# A nanobody against a SnoaL-like polyketide cyclase

A helical tryptophan stands out at this site on a SnoaL-like polyketide cyclase from Actinoplanes. Alanines and threonines precede it along the helix, and a glycine-rich stretch lies nearby.

Target sequence: MDATEIARAWFAMCRTGDEQRLADLVTDDFVAHGPGGSGDRAAFTTWLRWYPAAFADQQPVVEDVIGSGDKVVVRYTIRSTYRGGYLDLPPGGQSVRETGIIIFRLAGEKVAESWFEGNDLEVARQIGGRIIPA

Starting nanobody: EVQVVESGGGLVQPGGSLRLSCAASGFTSSLSYYAWGWYRQAPGNQHERVAIITSGGSTYYPDSVKGRFTISRDNAKNTGYLQMNSLKSEDTAVYYCATIRPSGRFSLKFYWGQGTQVTVSS

Predicted starting complex, target first:
């Protein structure tokens, strides 16, 4: 798969929560890293089932794709609708604009590792979260 | 605030069985989106995942325990379980429960218990 096909397949997986799409895209020993910590493929499957239920009607836009060696970097925007299930915040049907960068490490034709950074705090604000000083 | 507490550990003879329980409390939303996991650590070793059950009910086990250990969950009671059968001396470890939730895009939060000792000895 080229870098653009990997990005397309990743967001199709996220939009559907489809475990078969995950199995087709990632290695058995896949590890995902994010601001909250790291999870193996089995733990990541729990995230995958949750995500499209919480953020429905996802409309991803791939802003940049950069390939170099065994790495693919994707900068993206996703618009979606919040349906509840995140940070104990009630469903309000809010329009959400998510942005982020994901780095993939490839092993052959599959993704072996990913690193995510994004605007999770701004997403929390969009769905009714507030930051309270200590 | 949120708490995860294991119980059911103890001393057991080889070939015996134990059932571990993991009670979650203090959560303000449904745990239906959460996974449950059991991990263990023996002295001098790294943590080993021994079971996971997803929010959808799919289960995963390493070869070292497959066929002997069974993870289950009771969403009504916010409780996870690990049935351990045909125990061997190499199963001796501190067993940790975790409930696992999304914490953001492509990110997870683990809520760990304090651990319960399982000792398999004659």
């Amino acid at each position: 798969m080229d870098a653009t096909e990997i990005a397309r397949a990743w967001f199709a997986m996220c939009r559907t929560g489809d475990e078969q799409r995950l199995a087709d895209l990632v290695t058995d020993d896949f590890v995902a890293h994010g601001p909250g910590g790291s999870g193996d493929r089995a733990a990541f499957t729990t995230w995958l089932r949750w995500y499209p239920a919480a953020f429905a009607d996802q409309q991803p836009v791939v802003e940049d794709v950069i390939g170099s060696g065994d790495k693919v970097v994707v900068r993206y925007t996703i618009r979606s609708t919040y349906r509840g299930g995140y940070l104990d915040l009630p469903p309000g049907g809010q329009s959400v604009r998510e942005t982020g960068i994901i780095i993939f490490r490839l092993a052959g034709e599959k993704v072996a590792e990913s690193w995510f950074e994004g605007n999770d705090l701004e997403v929390a604000r969009q769905i009714g979260g507030r930051i309270i000083p200590a | 605030e949120v708490q995860v507490v294991e119980s059911g550990g103890g001393l057991v003879q080889p070939g015996g069985s134990l059932r571990l329980s993991c009670a979650a409390s203090g959560f303000t939303s449904s745990l239906s989106y959460y996974a449950w996991g059991w991990y263990r650590q023996a002295p001098g070793n790294q943590h080993e995942r021994v079971a996971i059950i997803t929010s959808g009910g799919s289960t995963y086990y390493p070869d070292s325990v497959k066929g002997r250990f069974t993870i289950s969950r009771d969403n009504a009671k916010n409780t996870g379980y690990l049935q351990m059968n045909s125990l061997k001396s190499e199963d001796t470890a501190v067993y940790y429960c975790a409930t696992i939730r999304p914490s953001g895009r492509f990110s997870l939060k683990f809520y760990w218990g304090q651990g319960t000792q399982v000792t398999v000895s004659s």

All structures and changes in binding here come from computation, not experiment. Numbering runs sequentially along each chain and follows no antibody scheme. Each design is made from the incumbent, the best so far. The starting nanobody has no reliable pose on the target.

## 1. S103P

S103P, in CDR3, reduces predicted binding. Neither version can be placed with confidence, so contacts offer no explanation.

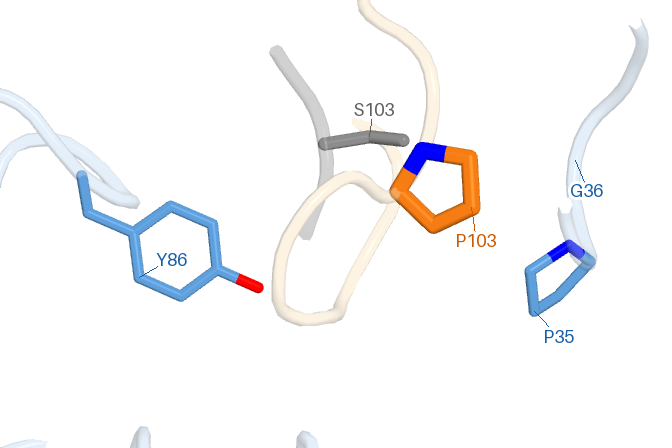
S103P near target Pro35, Gly36 and Tyr86, with the old side chain gray, the new one orange and target residues blue. Here and below, any dashes link polar atoms that lie close in one sampled model; the text goes by what most predictions agree on, which may be fewer bonds.

## 2. S55L and S107Y

With S55L in CDR2 and S107Y in CDR3, predicted affinity is lower. Both swap serine for something larger and more hydrophobic, but the pose stays uncertain and their effects cannot be separated.

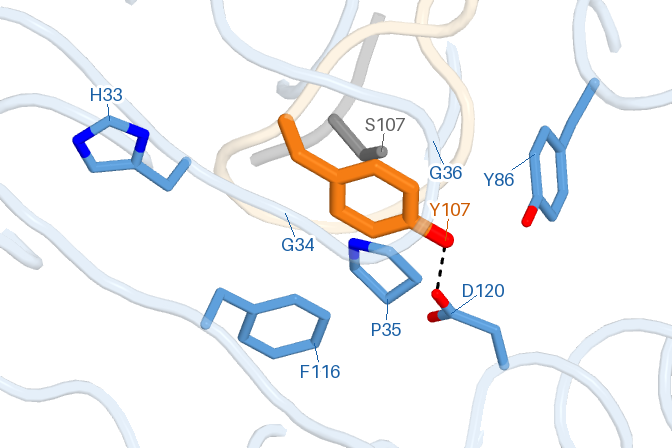
S107Y with target Gly34, Pro35, Phe116 and Asp120.

## 3. P102K

P102K, in CDR3, lowers predicted affinity. Losing proline may loosen the loop, though there is no dependable pose to check that against.

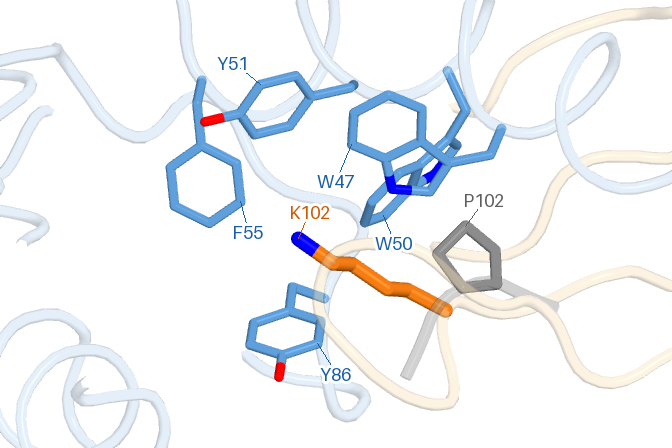
P102K with target Trp47, Trp50 and Tyr51.

## 4. P102W

Predicted binding is reduced by P102W. The complex remains ill defined, but an aromatic ring seems no better than a charge at replacing this CDR3 proline.

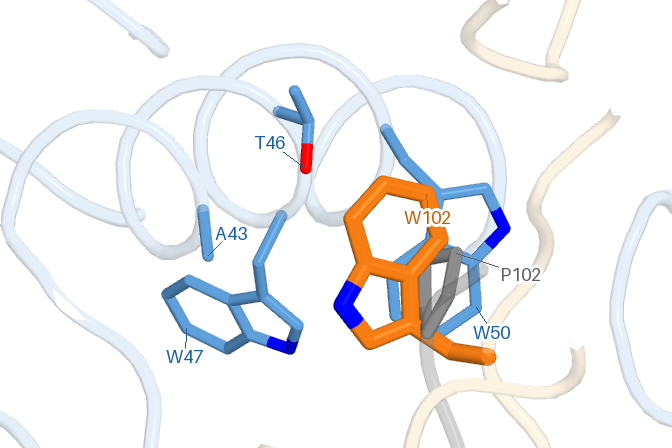
P102W with target Thr46, Trp47 and Trp50.

## 5. R105L

R105L, in CDR3, improves predicted binding and becomes the incumbent. A credible pose now appears, with Leu105 against target Glu98, Phe116 and Asp120 and its backbone hydrogen-bonded to Asp120. A compact hydrophobic side chain plausibly suits the phenyl ring and the aliphatic stems of the acids.

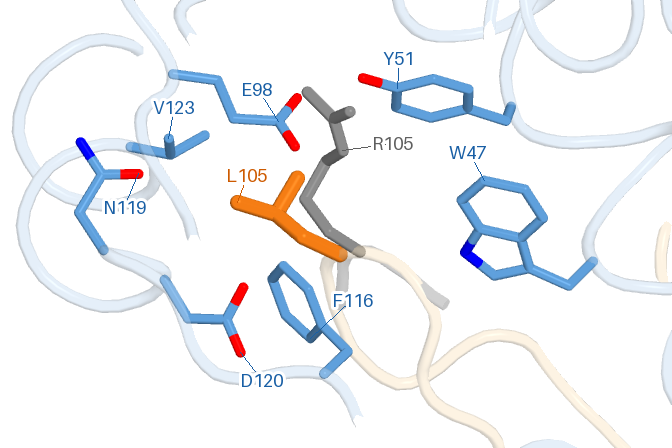
R105L with target Glu98, Phe116, Asp120 and Val123.

## 6. S29F and F106G

Predicted affinity is higher with S29F in CDR1 and F106G in CDR3, and both are carried forward. Binder Ser29 hydrogen-bonds to target Asp88, which Phe29 only grazes. Binder Phe106 sits among target Trp10, Cys14, Trp47, Ile102 and Phe116, whereas glycine just brushes His33, Gly34, Trp47 and Phe116.

The gains are next door, where binder Leu105 reaches target Phe55 and binder Ser107 settles onto target Gly34. Glycine may let the loop seat better, but neither substitution can take the credit alone.

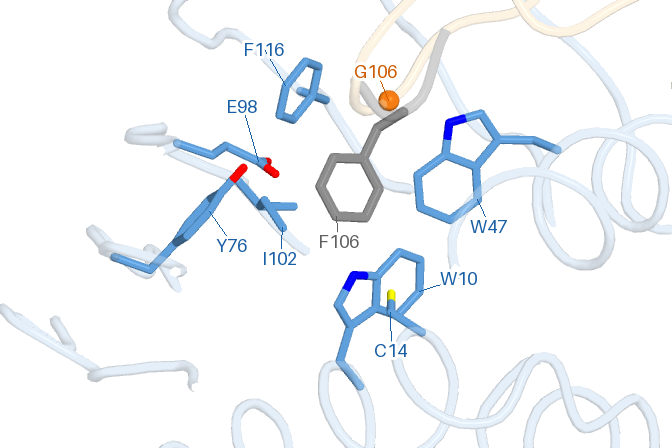
F106G with target Trp10, Cys14, Trp47 and Phe116.

## 7. L105R and S107L

The CDR3 pair L105R and S107L sharply reduces predicted binding. In the incumbent, Leu105 nestles among target Phe55, Glu98, Phe116, Asp120 and Val123, and Ser107 meets target Gly34. Afterwards the nanobody has no trustworthy pose, and either substitution could be responsible.

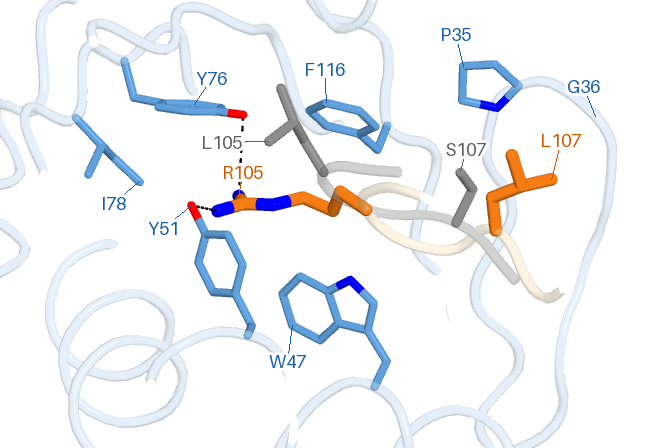
L105R and S107L with target Pro35, Trp47, Tyr51 and Phe116.

## 8. G106I

G106I gives much lower predicted affinity. The light contacts of this CDR3 glycine give way to isoleucine against target Phe44, while binder Leu105, Ser107 and Phe110 lose target Phe55, Gly34 and Gly39, respectively. The likely reading is that a β-branched residue cannot fit here without rearranging the loop.

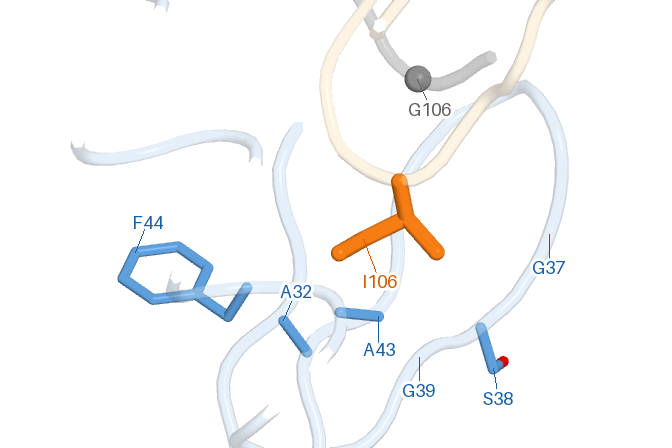
G106I with target Gly39, Ala43 and Phe44, the old binder superposed on the new pose.

## 9. G56Q and L105R

Predicted binding is essentially unchanged by G56Q in CDR2 with L105R in CDR3, so the incumbent stays. Gln56 leans on target Arg49, which glycine hardly reaches. Arg105 keeps leucine's contact with target Phe116, but lies among Phe11, Cys14, Trp47, Tyr51, Tyr76, Ile78 and Ile102 and forms a salt bridge with Glu98.

The pose shifts too. Binder Tyr33 trades target Ala53 for Gly85, binder Thr54 meets target Thr46, binder Ser58 hydrogen-bonds to target Arg49, and binder Ser107 leaves target Gly34. Arginine thus seems tolerable in this arrangement, perhaps because its charge finds a partner.

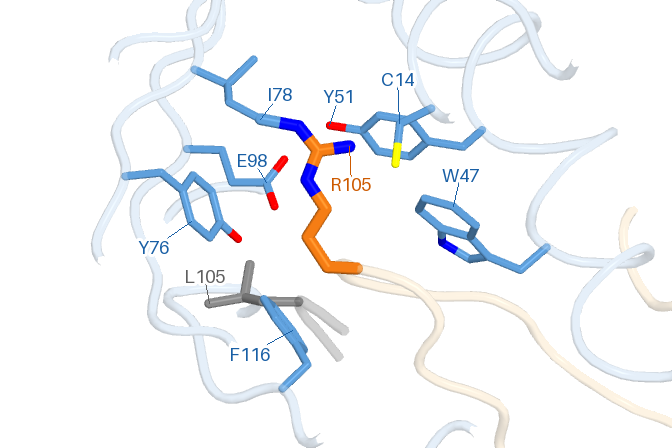
L105R with target Trp47, Tyr51, Glu98 and Phe116, the old binder superposed on the new pose.

## 10. Y60W

Y60W, in CDR2, greatly reduces predicted binding. Tyrosine rests on target Ala42, but tryptophan scarcely meets it. Binder Ile52 also loses target Ala42 and Ala43, and binder Phe110 loses target Gly39. The larger ring may hold this face of the nanobody off the helix.

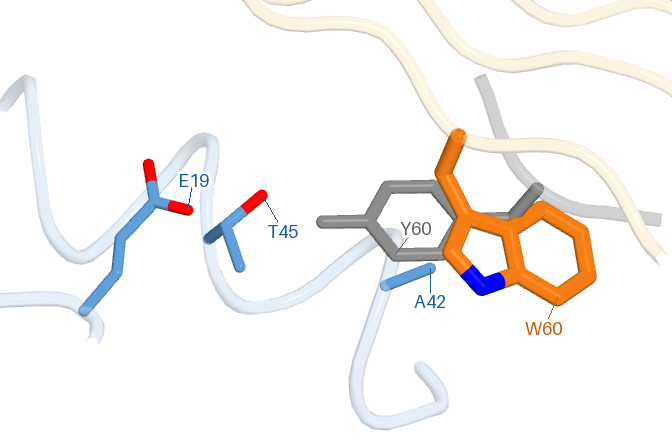
Y60W with target Glu19, Ala42 and Thr45.

## 11. S107G

With S107G in CDR3, predicted binding is improved, and this design takes over as incumbent. Serine presses against target Gly34, while glycine only skims Gly34 and Trp47. Direct contact does not explain the gain; extra backbone freedom might.

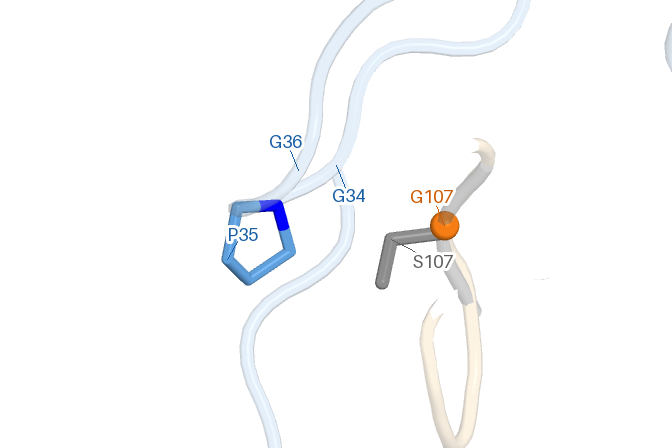
S107G with target Gly34, Pro35 and Gly36.

## 12. A35G and L108F

Combining A35G in CDR1 with L108F in CDR3 makes predicted affinity far lower. Binder residue 35 grazes target Thr46 either way. Leu108 lies against target Ala43 and Trp47, whereas phenylalanine keeps Ala43 but exchanges Trp47 for Ala32, Ser38, Gly39 and Phe44. Binder Tyr33 loses target Arg49 and Ala53. The ring may displace the nanobody along the helix, although A35G could contribute.

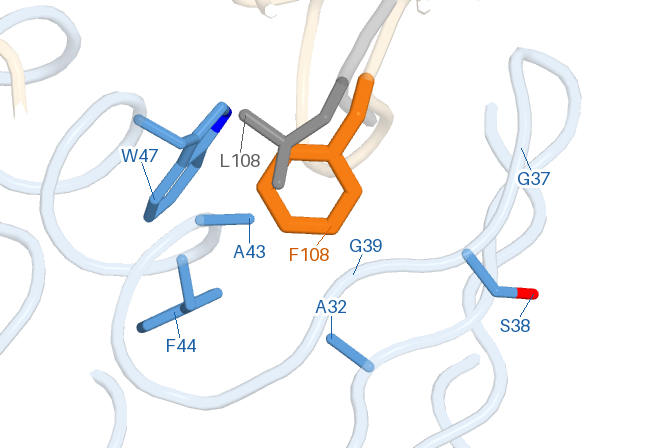
L108F with target Gly39, Ala43, Phe44 and Trp47.

## 13. F110L

F110L, in CDR3, strongly reduces predicted binding. Phenylalanine covers target Gly39, while leucine merely brushes Ser38. Binder Leu108 takes up target Gly39 and makes a main-chain hydrogen bond with Gly37, but binder Tyr60 loses its hydrogen bond to target Glu19. Glycine leaves the target's backbone exposed, and a flat ring probably fits that surface better.

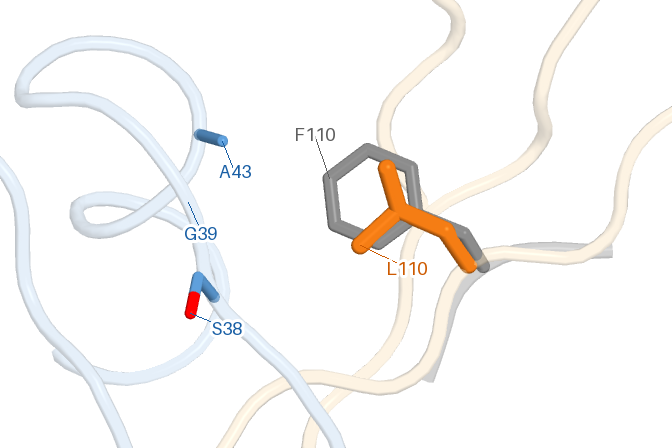
F110L with target Ser38, Gly39 and Ala43.

## 14. G107Y and L108I

Predicted affinity is lower with G107Y and L108I in CDR3. Isoleucine retains leucine's partners, target Ala43 and Trp47, and tyrosine spreads well beyond glycine, over target Gly34, Pro35, Gly36, Phe116 and Asp120. Yet binder Tyr60 loses its bond to target Glu19, and binder Pro102 leaves target Thr46, suggesting that the local gain disturbs the fit elsewhere.

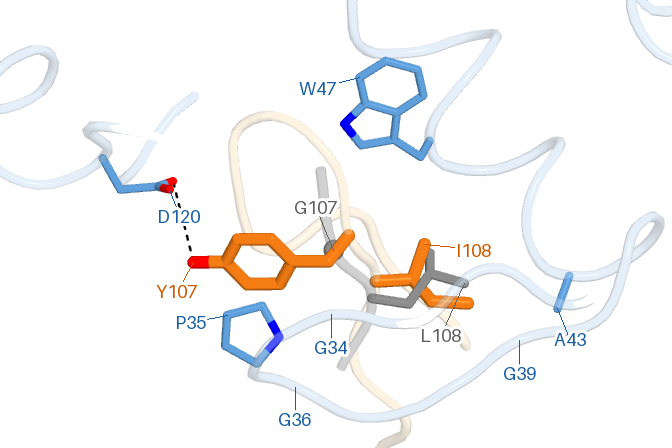
G107Y and L108I with target Gly34, Pro35, Ala43 and Trp47.

## 15. I52L and P102N

I52L in CDR2 and P102N in CDR3 leave predicted binding much reduced. Leu52 keeps target Ala42 but drops Ala43. Proline fits against target Thr46, Trp47 and Trp50, whereas asparagine holds only Trp50, albeit with a hydrogen bond. Binder Leu105 gains target Tyr86, but target Trp47 loses binder Leu108 and its hydrogen bond with the Gly104 backbone. That retreat from the tryptophan may be the cost, whichever substitution causes it.

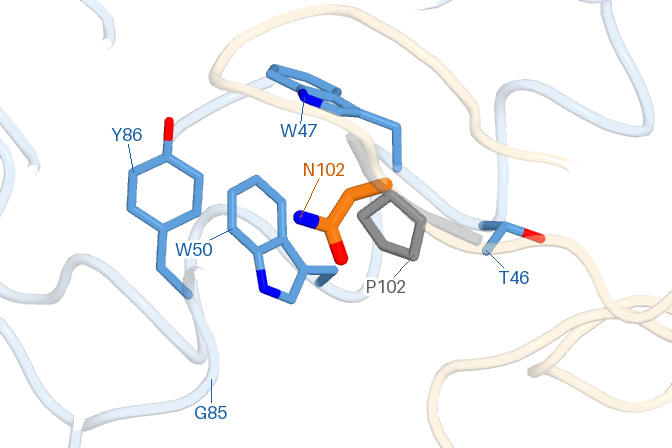
P102N with target Thr46, Trp47 and Trp50.

## 16. G107R and K109R

Together, G107R and K109R in CDR3 lower predicted affinity. Unlike glycine, Arg107 lies firmly on target Gly34, Pro35 and Phe116, hydrogen-bonds to the Phe116 backbone and forms salt bridges with Glu117 and Asp120. Binder residue 109 remains at the fringe of target Gly36, and binder Phe29 gains target Asp88.

Meanwhile binder Tyr33 and Pro102 lose target Arg49 and Thr46, respectively, and the Leu105 backbone loses its hydrogen bond to target Trp47. The new charge pairs apparently do not repay these losses along the helix.

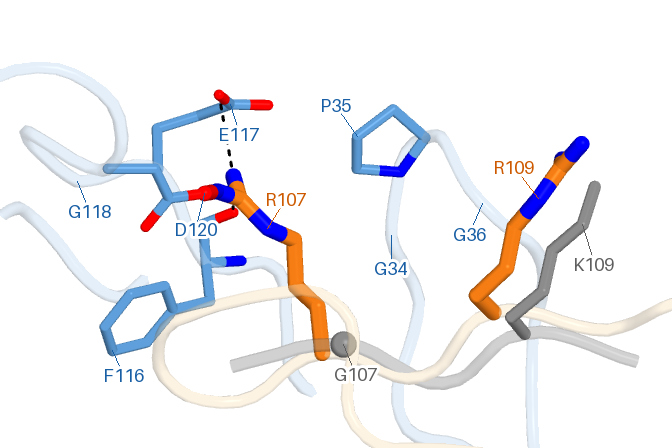
G107R and K109R with target Gly36, Phe116, Glu117 and Asp120.

## 17. G107Y and L108Q

With G107Y and L108Q, predicted affinity is far lower, and no convincing pose remains. Design 14 has the same tyrosine with isoleucine at 108 and suffers less, which points to glutamine for the extra loss. A polar amide presumably suits target Ala43 and Trp47 poorly compared with the incumbent's leucine.

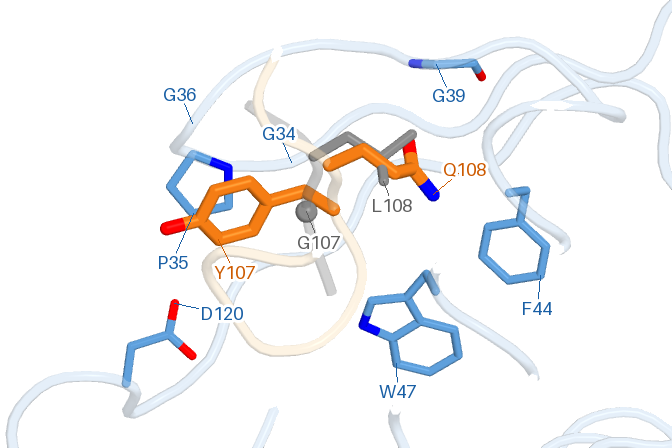
G107Y and L108Q with target Gly34, Gly39, Phe44 and Trp47.

## 18. L108S

L108S alone reduces predicted binding severely. Serine hydrogen-bonds to the backbone of target Ala43 but gives up leucine's packing against Ala43 and Trp47. Binder Phe29 gains target Tyr86 and binder Arg49 closes on target Asp40, while binder Tyr33 loses target Arg49. The hydrogen bond looks a poor exchange for hydrophobic burial.

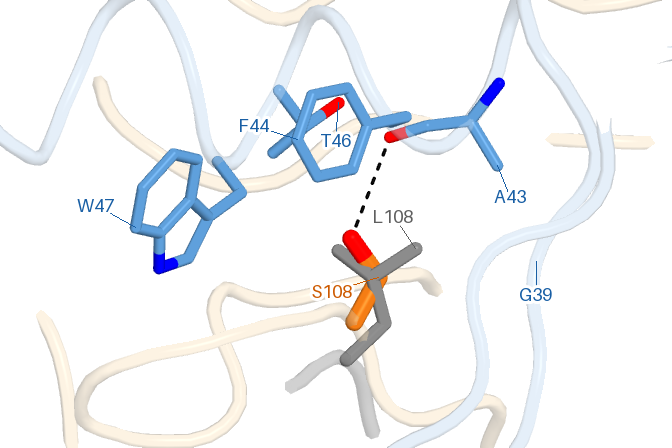
L108S with target Ala43, Phe44 and Trp47.

## What this target wants

The best design is number 11, carrying S29F, R105L, F106G and S107G. Its predicted binding is greatly improved over the start, and its interface is modelled with moderate confidence.

Final nanobody: EVQVVESGGGLVQPGGSLRLSCAASGFTFSLSYYAWGWYRQAPGNQHERVAIITSGGSTYYPDSVKGRFTISRDNAKNTGYLQMNSLKSEDTAVYYCATIRPSGLGGLKFYWGQGTQVTVSS

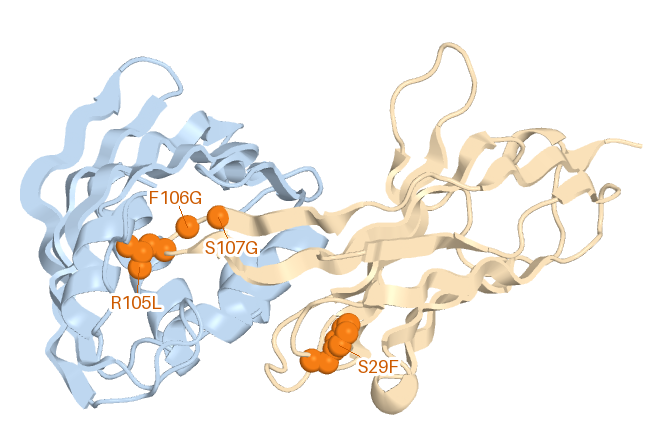
The final complex, with the target pale blue, the binder pale orange and side chains that differ from the start as orange spheres.

The predictions favor a CDR3 fitted around target Trp47. Binder Pro102 lies against that residue and its neighbours Thr46 and Trp50, and the backbones of binder Gly104 and Leu105 hydrogen-bond to it. Leu105 also bonds through its backbone to target Asp120 and sets its side chain among Phe55, Glu98, Phe116 and Val123; arginine matches it only alongside G56Q, in a shifted pose. Binder position 108 favors a medium aliphatic side chain against target Ala43 and Trp47, and position 110 an aromatic ring over target Gly39. Glycine is preferred at binder positions 106 and 107, probably for flexibility, while the contribution of Phe29 is unresolved.

Around this core, binder Tyr33, Ile52, Tyr60 and Ile100 cover the target helix. Binder Tyr60 hydrogen-bonds to target Glu19, binder Ser55 does so to target Arg49, and the nanobody's own framework Arg49 pairs with target Asp40, though not all of these positions are probed.

The predictions disfavor replacing the binder's Pro102, polar residues at 108, isoleucine at 106, tryptophan at 60 and leucine at 110. Bulky residues at 107 also fare poorly, though always in company with another substitution. On the whole, modelled binding favors preserving the close fit along the Trp47 helix over adding contacts at its expense.